# Refining a minibinder against lactoylglutathione lyase

The starting design is a 63-residue minibinder that rests a sheet and a helix against lactoylglutathione lyase. All structures and binding effects described here are computed, not measured.

Target sequence: MIDHLGISVSNVTQAKTFYTSALAPLGYSLIIEFDGTQPGGFIGAGYGVAPKPDFWIAQGKPQLPPVHVAFRATTRAEVAAFHAAALAAGGKDNGGPGLRPHYHPNYYGAFVLDADGNNIEAVCHAPE

Starting design: DPEDNREVVRTLYSEKGNPLAIMYSYKDKNGVTRYSMDFYDEDGNVLQSPEATFAVIMEFSSQ

Predicted complex (target, then binder):
Amino acid sequence: MIDHLGISVSNVTQAKTFYTSALAPLGYSLIIEFDGTQPGGFIGAGYGVAPKPDFWIAQGKPQLPPVHVAFRATTRAEVAAFHAAALAAGGKDNGGPGLRPHYHPNYYGAFVLDADGNNIEAVCHAPE
Amino acid sequence: DPEDNREVVRTLYSEKGNPLAIMYSYKDKNGVTRYSMDFYDEDGNVLQSPEATFAVIMEFSSQ
């Protein structure tokens, strides 16, 4: 199990729009944000289930090559809602909600690229 | 600080026992719970770089 993750993004304002919308159907919320006015000048945001952020974005140089992150969804409806919300928030479609049986029979996933080309996935493994 | 109405949620300590990160909660003017954090180095100085702050954030998240 991944306990926490941090990524650098080229533009935190754009990334906040994307991740706030995309992760909401998965039960995530924006817990804490930094706009650079605090000492040290950090710009970023932490997402998770309050009060514990476990997914962080930080202003900086994006990873090259871009990363792939998959979030667990409880239902196939959450996967579809993730995909719709991520696209509406400016993400680039990278694979619509659907079964990927060559992974396994119940693998139901959707993929959206963020503005830095990171491949963000929601996946449900439950039989439905 | 007599003007600090924030409640401590969690503190990450260095091996020396000094705070590295302190997370607080407070209610905004609309009654919504908000969070803030302060960041320090191992000597108790306020962190001066975004990269050092992010490294401390990742260490804090390991708690």
């Amino acid at each position: 199990m991944i306990d926490h993750l941090g990524i650098s993004v080229s533009n935190v304002t754009q990334a906040k729009t994307f991740y706030t919308s995309a992760l909401a159907p998965l039960g995530y919320s924006l817990i804490i944000e930094f706009d650079g006015t605090q000492p040290g000048g950090f710009i970023g945001a932490g997402y998770g289930v309050a009060p514990k952020p476990d997914f962080w974005i930080a202003q900086g140089k994006p990873q090259l090559p871009p990363v792939h992150v998959a979030f667990r969804a409880t239902t196939r409806a959450e996967v579809a809602a993730f995909h719709a919300a991520a696209l509406a928030a400016g993400g680039k479609d990278n694979g619509g909600p659907g079964l990927r049986p060559h992974y396994h029979p119940n693998y139901y996933g959707a993929f959206v690229l963020d503005a830095d080309g990171n491949n963000i996935e929601a996946v449900c493994h439950a039989p439905e | 600080d007599p003007e600090d109405n924030r409640e401590v949620v969690r503190t990450l300590y260095s091996e020396k026992g000094n705070p590295l990160a302190i997370m607080y909660s407070y209610k905004d003017k609309n009654g919504v719970t908000r969070y803030s954090m302060d960041f320090y180095d191992e000597d108790g100085n306020v962190l001066q770089s975004p990269e050092a702050t992010f490294a401390v954030i990742m260490e804090f998240s390991s708690q």

On the binder's third strand, Tyr35, Met37 and Phe39 cover a nonpolar patch around target Ile31, Ile32 and Phe34. The binder's helix lays Phe54, Ile57 and Met58 across target Gly6, Phe42 and Trp56. Below, target residues are always marked as such; all others are the binder's.

## Design 1: Asp38Glu + Val46Pro

Strand residue Asp38 grazes target Gln38, and loop residue Val46 rests on target Pro39. The prediction is essentially unchanged, so the starting design remains the current lead. Pro46 keeps the loop contact, Glu38 finds no stable partner, and Leu47 gains a backbone hydrogen bond to target Gly40.

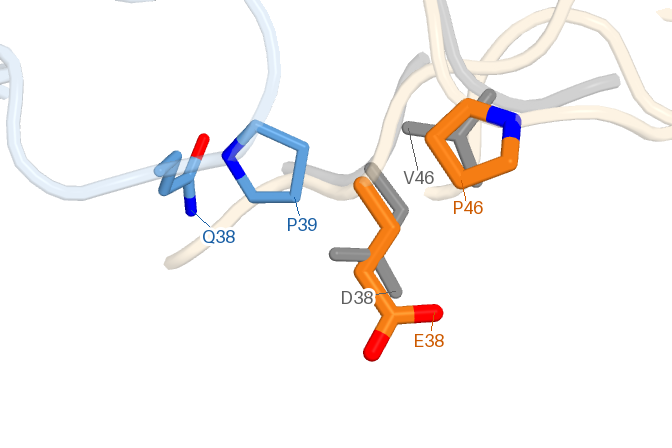
Asp38Glu + Val46Pro near target Gln38 and Pro39, with old side chains gray, new ones orange and target residues blue. The close-ups each come from a single predicted structure, whose polar contacts are dashed; the discussion ignores those that don't recur across predictions.

## Design 2: Met23Gln + Tyr35Ile

Met23, on the second strand, meets target Pro53, while Tyr35 spans target Ile31, Ile32, Ala50 and Pro51. The pair ranks worse than the current lead. Gln23 loses its contact and Ile35 reaches only target Ile32; either loss could be responsible.

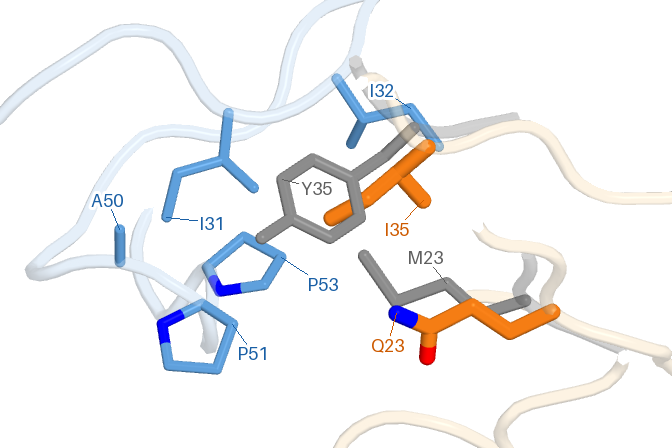
Met23Gln + Tyr35Ile with target Ile31, Ile32, Ala50, Pro51 and Pro53.

## Design 3: Tyr35Val

Only Tyr35, which bridges a target strand and loop, changes here. Predicted affinity falls. Val35 retains just target Ile32, and Val9 loses target Pro51, suggesting that a small nonpolar group cannot replace the ring's reach.

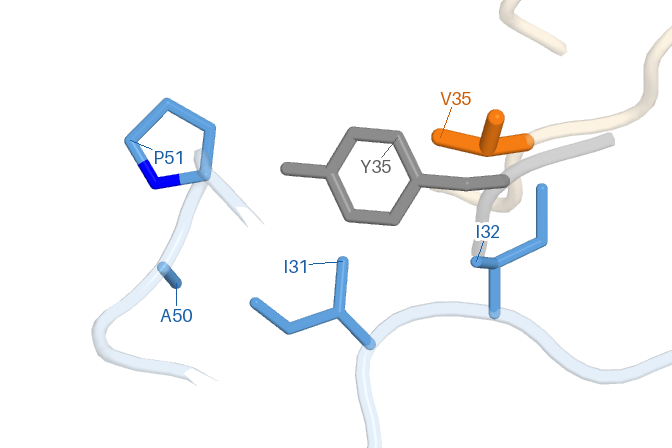
Tyr35Val with target Ile31, Ile32, Ala50 and Pro51.

## Design 4: Tyr35Lys

The same bridging tyrosine becomes a long, flexible lysine. This design scores below the current lead. Like isoleucine and valine, lysine contacts only target Ile32, so the ring's broad face probably matters more than length alone.

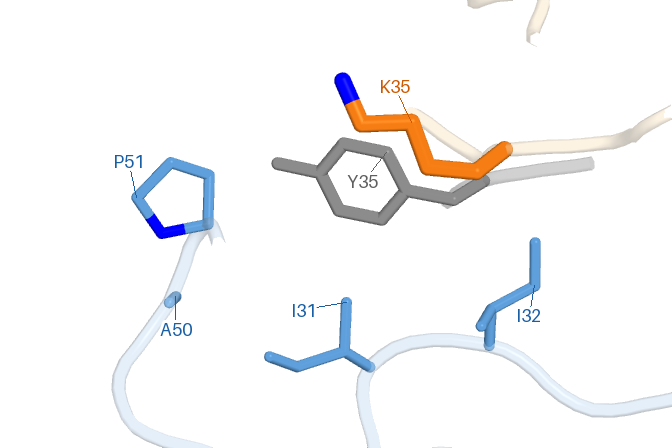
Tyr35Lys beside target Ile31, Ile32, Ala50 and Pro51.

## Design 5: Met37Phe + Met58Ala

Met37 lies against target Ile32 and Phe34, and Met58 against target Gly6 and Trp56. The design comes out far behind in the prediction. It cannot be placed reliably on the target. A rigid ring may crowd one site, or alanine may leave a gap at the other.

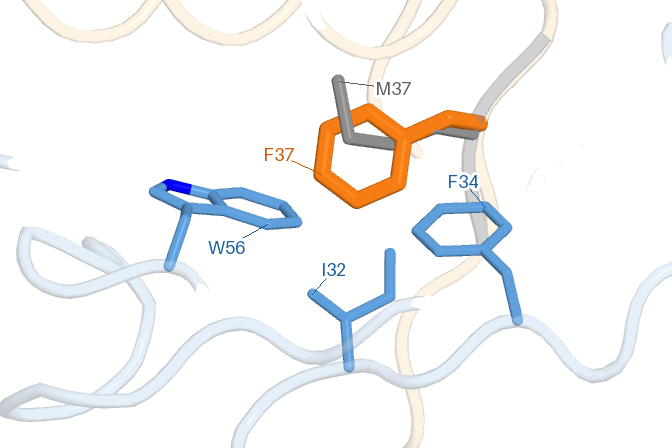
Met37Phe laid onto the current lead's pose, near target Ile32, Phe34 and Trp56.

## Design 6: Phe54Tyr + Ser61Phe

In the helix, Phe54 touches target Gly6, Ile7, Phe42 and Ala58, while Ser61 hydrogen-bonds to target His4 and Trp56. The combination underperforms in silico. Tyr54 loses target Gly6 and Ile7. Phe61 trades those hydrogen bonds for a backbone bond to target Lys52 and packing against target Pro53 and Trp56. The cost may come from that trade or from a hydroxyl entering a nonpolar site.

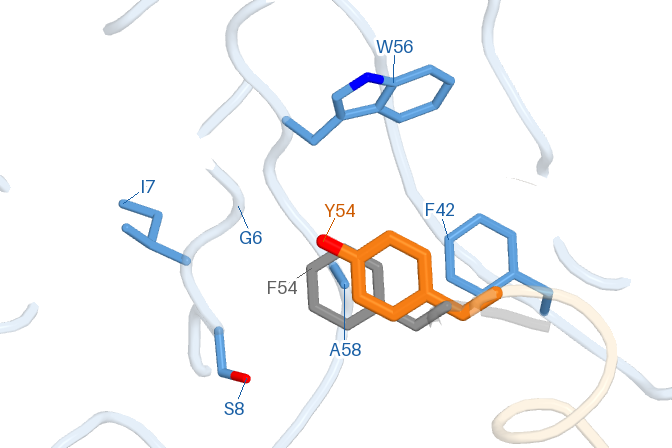
Phe54Tyr among target Gly6, Ile7, Phe42, Trp56 and Ala58.

## Design 7: Phe39Met

Phe39, on the third strand, leans on target Phe34. With methionine there, the design ranks about level and is not adopted. Met39 keeps the contact, so an aromatic ring appears unnecessary here.

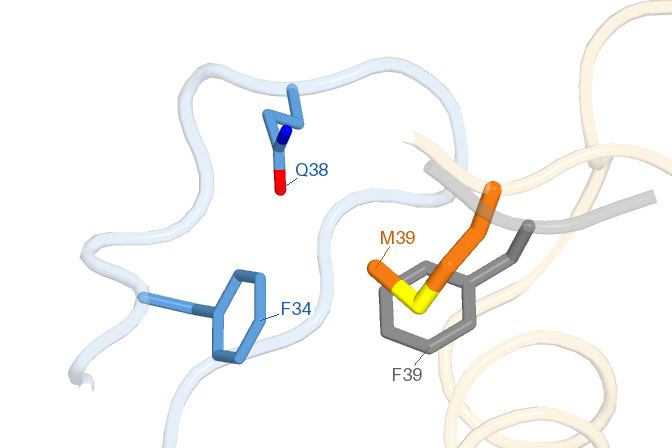
Phe39Met beside target Phe34 and Gln38.

## Design 8: Ile57Ala

The binder's Ile57 sits against target Phe42 and Trp56. Predicted affinity hardly moves, and isoleucine stays. Ala57 keeps only target Trp56; new hydrogen bonds from Leu47 and Ser61 may offset the lost packing.

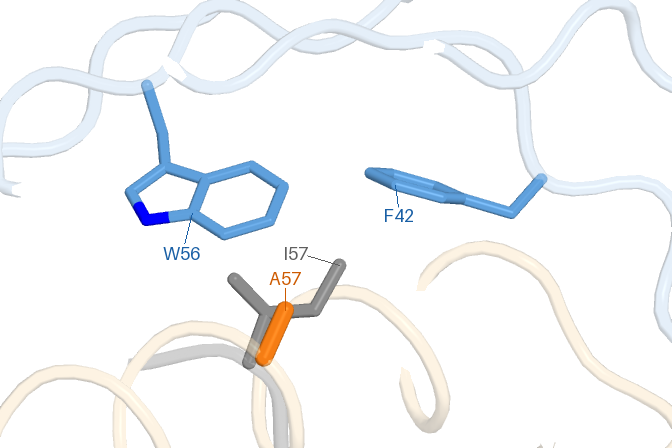
Ile57Ala with target Phe42 and Trp56.

## Design 9: Arg10Glu

Arg10, on the first strand, has no lasting contact with the target. Reversing its charge raises predicted affinity, and this design becomes the current lead. Glu10 forms a salt bridge with target Lys52, which also gains backbone hydrogen bonds with Phe60 and Gln63. Attraction has probably replaced repulsion between two positive side chains.

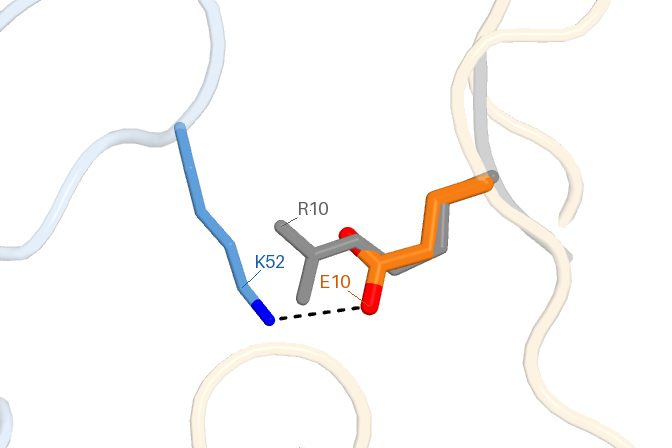
Arg10Glu beside target Lys52.

## Design 10: Thr53Ile + Phe54Trp

Helix residue Thr53 touches target Phe42, and Phe54 occupies the adjoining site around target Gly6 and Ala58. The pair outperforms the current lead in silico, and both are carried forward. Ile53 adds target Gly40, while Trp54 spans target Gly6, Phe42, Trp56 and Ala58. Fuller nonpolar packing from either residue may outweigh the loss of the Glu10 salt bridge in this model.

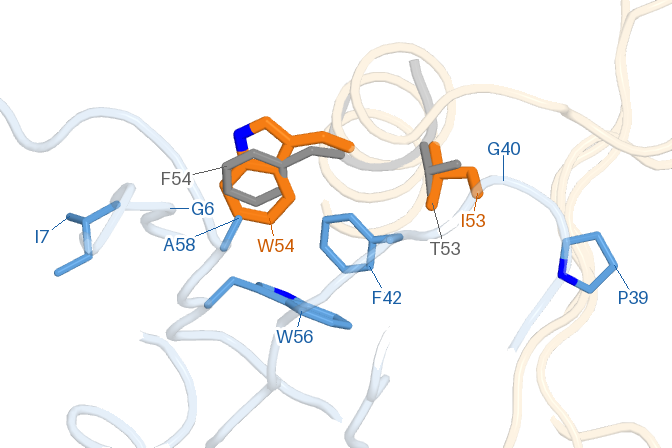
Thr53Ile + Phe54Trp among target Gly6, Gly40, Phe42, Trp56 and Ala58.

## Design 11: Ser62Ala

Ser62, at the helix's end, only brushes target His4. The design roughly ties with the current lead, which stands. Ala62 skims target Asp3 and His4, apparently too peripheral to matter.

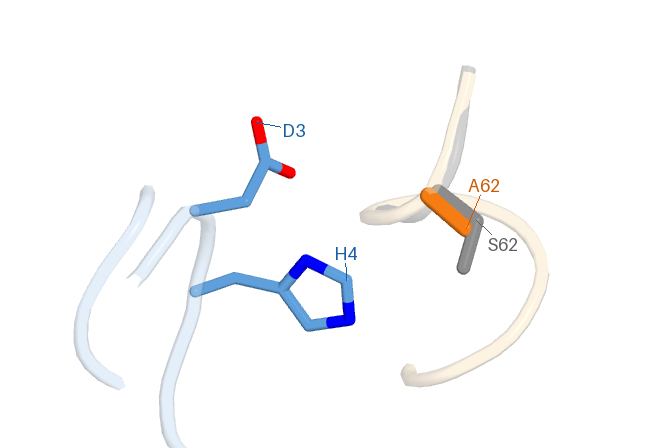
Ser62Ala near target Asp3 and His4.

## Design 12: Ile57Gln

The binder's Ile57, now a helical turn from Ile53 and Trp54, contacts target Phe42 and Trp56. Predicted affinity falls sharply with glutamine. Gln57 touches the same residues, so contacts alone do not explain the drop. Since alanine was tolerated earlier, burying a polar amide is a plausible cause.

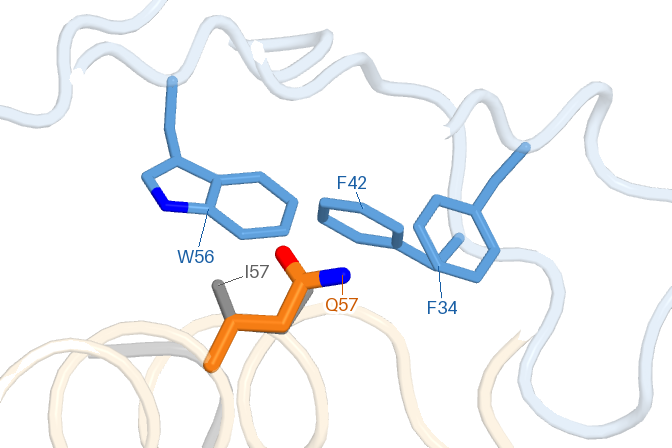
Ile57Gln with target Phe34, Phe42 and Trp56.

## Design 13: Met37Val + Leu47Thr

Met37 covers target Ile32 and Phe34, while loop residue Leu47 lightly meets target Pro39 and Gly40. This design ranks far worse. No dependable bound arrangement emerges. Both designs that replace Met37 behave this way, hinting that its flexible, unbranched chain matters, although neither changes it alone.

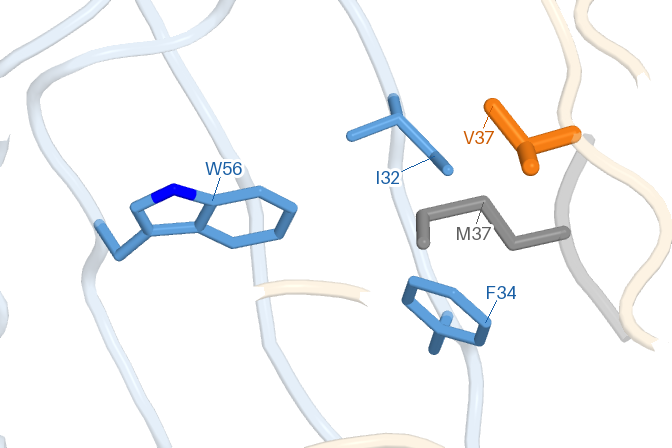
Met37Val near target Ile32, Phe34 and Trp56.

## Design 14: Gln48Leu + Ser49Pro

Both original residues lie in the loop before the helix, just within reach of target Gly40. The pair scores below the current lead. Leu48 now packs against that glycine, Pro49 stays marginal, and Pro50 shifts from target Phe42 to target Gly41. The altered loop may seat the helix less well.

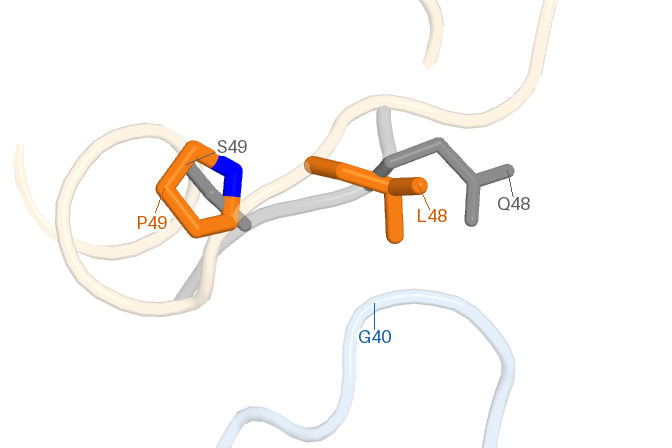
Gln48Leu + Ser49Pro beside target Gly40.

## Design 15: Gln48Leu + Trp54Tyr

Gln48 grazes target Gly40, and Trp54 covers target Gly6, Phe42, Trp56 and Ala58. The design comes out behind in the prediction. Leu48 makes little contact, and Tyr54 keeps only target Phe42 and Ala58, as in Design 6. Tyrosine seems a poor fit, though it is never tested alone.

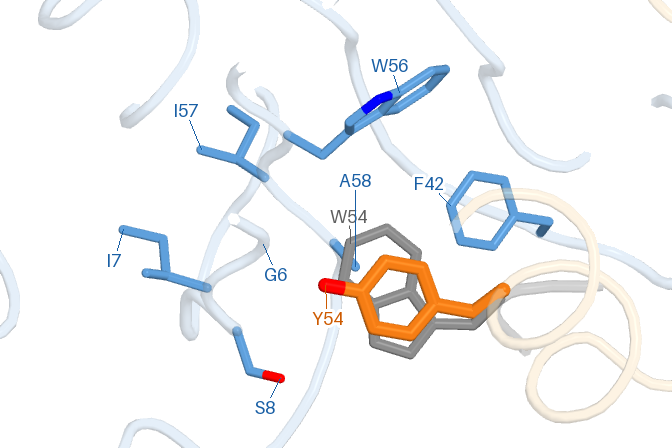
Trp54Tyr among target Gly6, Phe42, Trp56 and Ala58.

## Design 16: Val46Asp + Phe60Trp

Val46 rests on target Pro39, while helix residue Phe60 has no consistent packing partner. The pair ranks better and becomes the current lead. Asp46 keeps its loop contact, and Trp60 lies against target Lys52 and Pro53. The Glu10 salt bridge returns, and Leu47 forms a backbone hydrogen bond to target Gly40. The larger ring plausibly helps secure the target loop, but the two substitutions' effects cannot be separated.

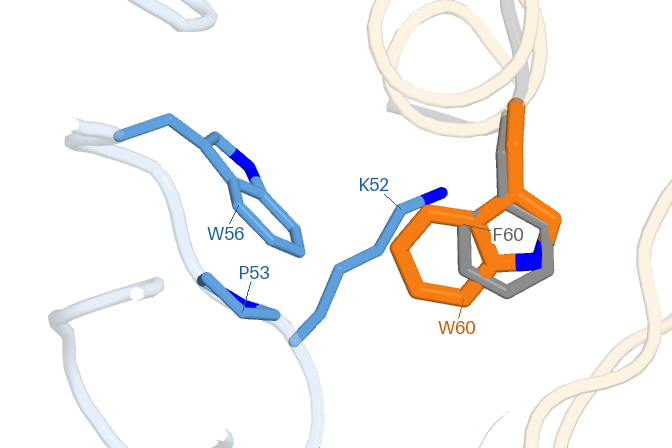
Phe60Trp with target Lys52, Pro53 and Trp56.

## The final design

Design 16 is the best overall, carrying Arg10Glu + Val46Asp + Thr53Ile + Phe54Trp + Phe60Trp. It ranks far better than the start, and its interface is predicted with confidence.

Final sequence: DPEDNREVVETLYSEKGNPLAIMYSYKDKNGVTRYSMDFYDEDGNDLQSPEAIWAVIMEWSSQ

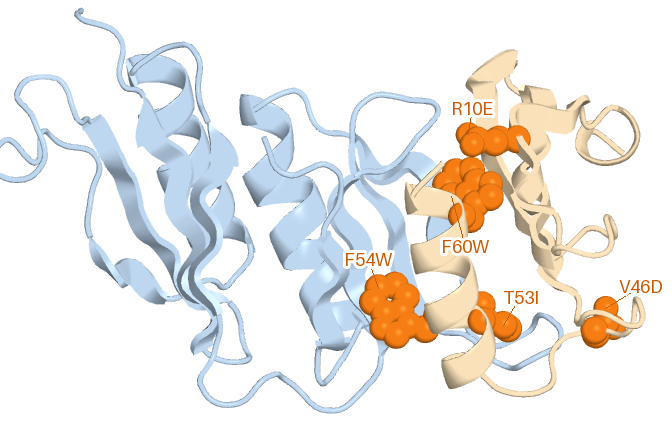
The final complex, with the target pale blue, the binder pale orange and substituted side chains as orange spheres.

## What this target wants

The predictions favor broad nonpolar coverage with polar contacts at its edge. On the binder's sheet, that means tyrosine at 35 bridging target Ile31 and Pro51, probably methionine at 37, and phenylalanine or methionine at 39. On the helix, they favor isoleucine at 53 together with tryptophan at 54, and nonpolar residues at 57 and probably 58, around target Phe42 and Trp56. At the edge, glutamate at 10 complements target Lys52, and tryptophan at 60, tested only alongside aspartate at 46, covers the same target loop.

The predictions argue most directly against removing the ring at 35 or placing glutamine at 57. Paired substitutions also counsel caution about replacing Met37, putting tyrosine at 54 and remodelling the loop at 48 and 49.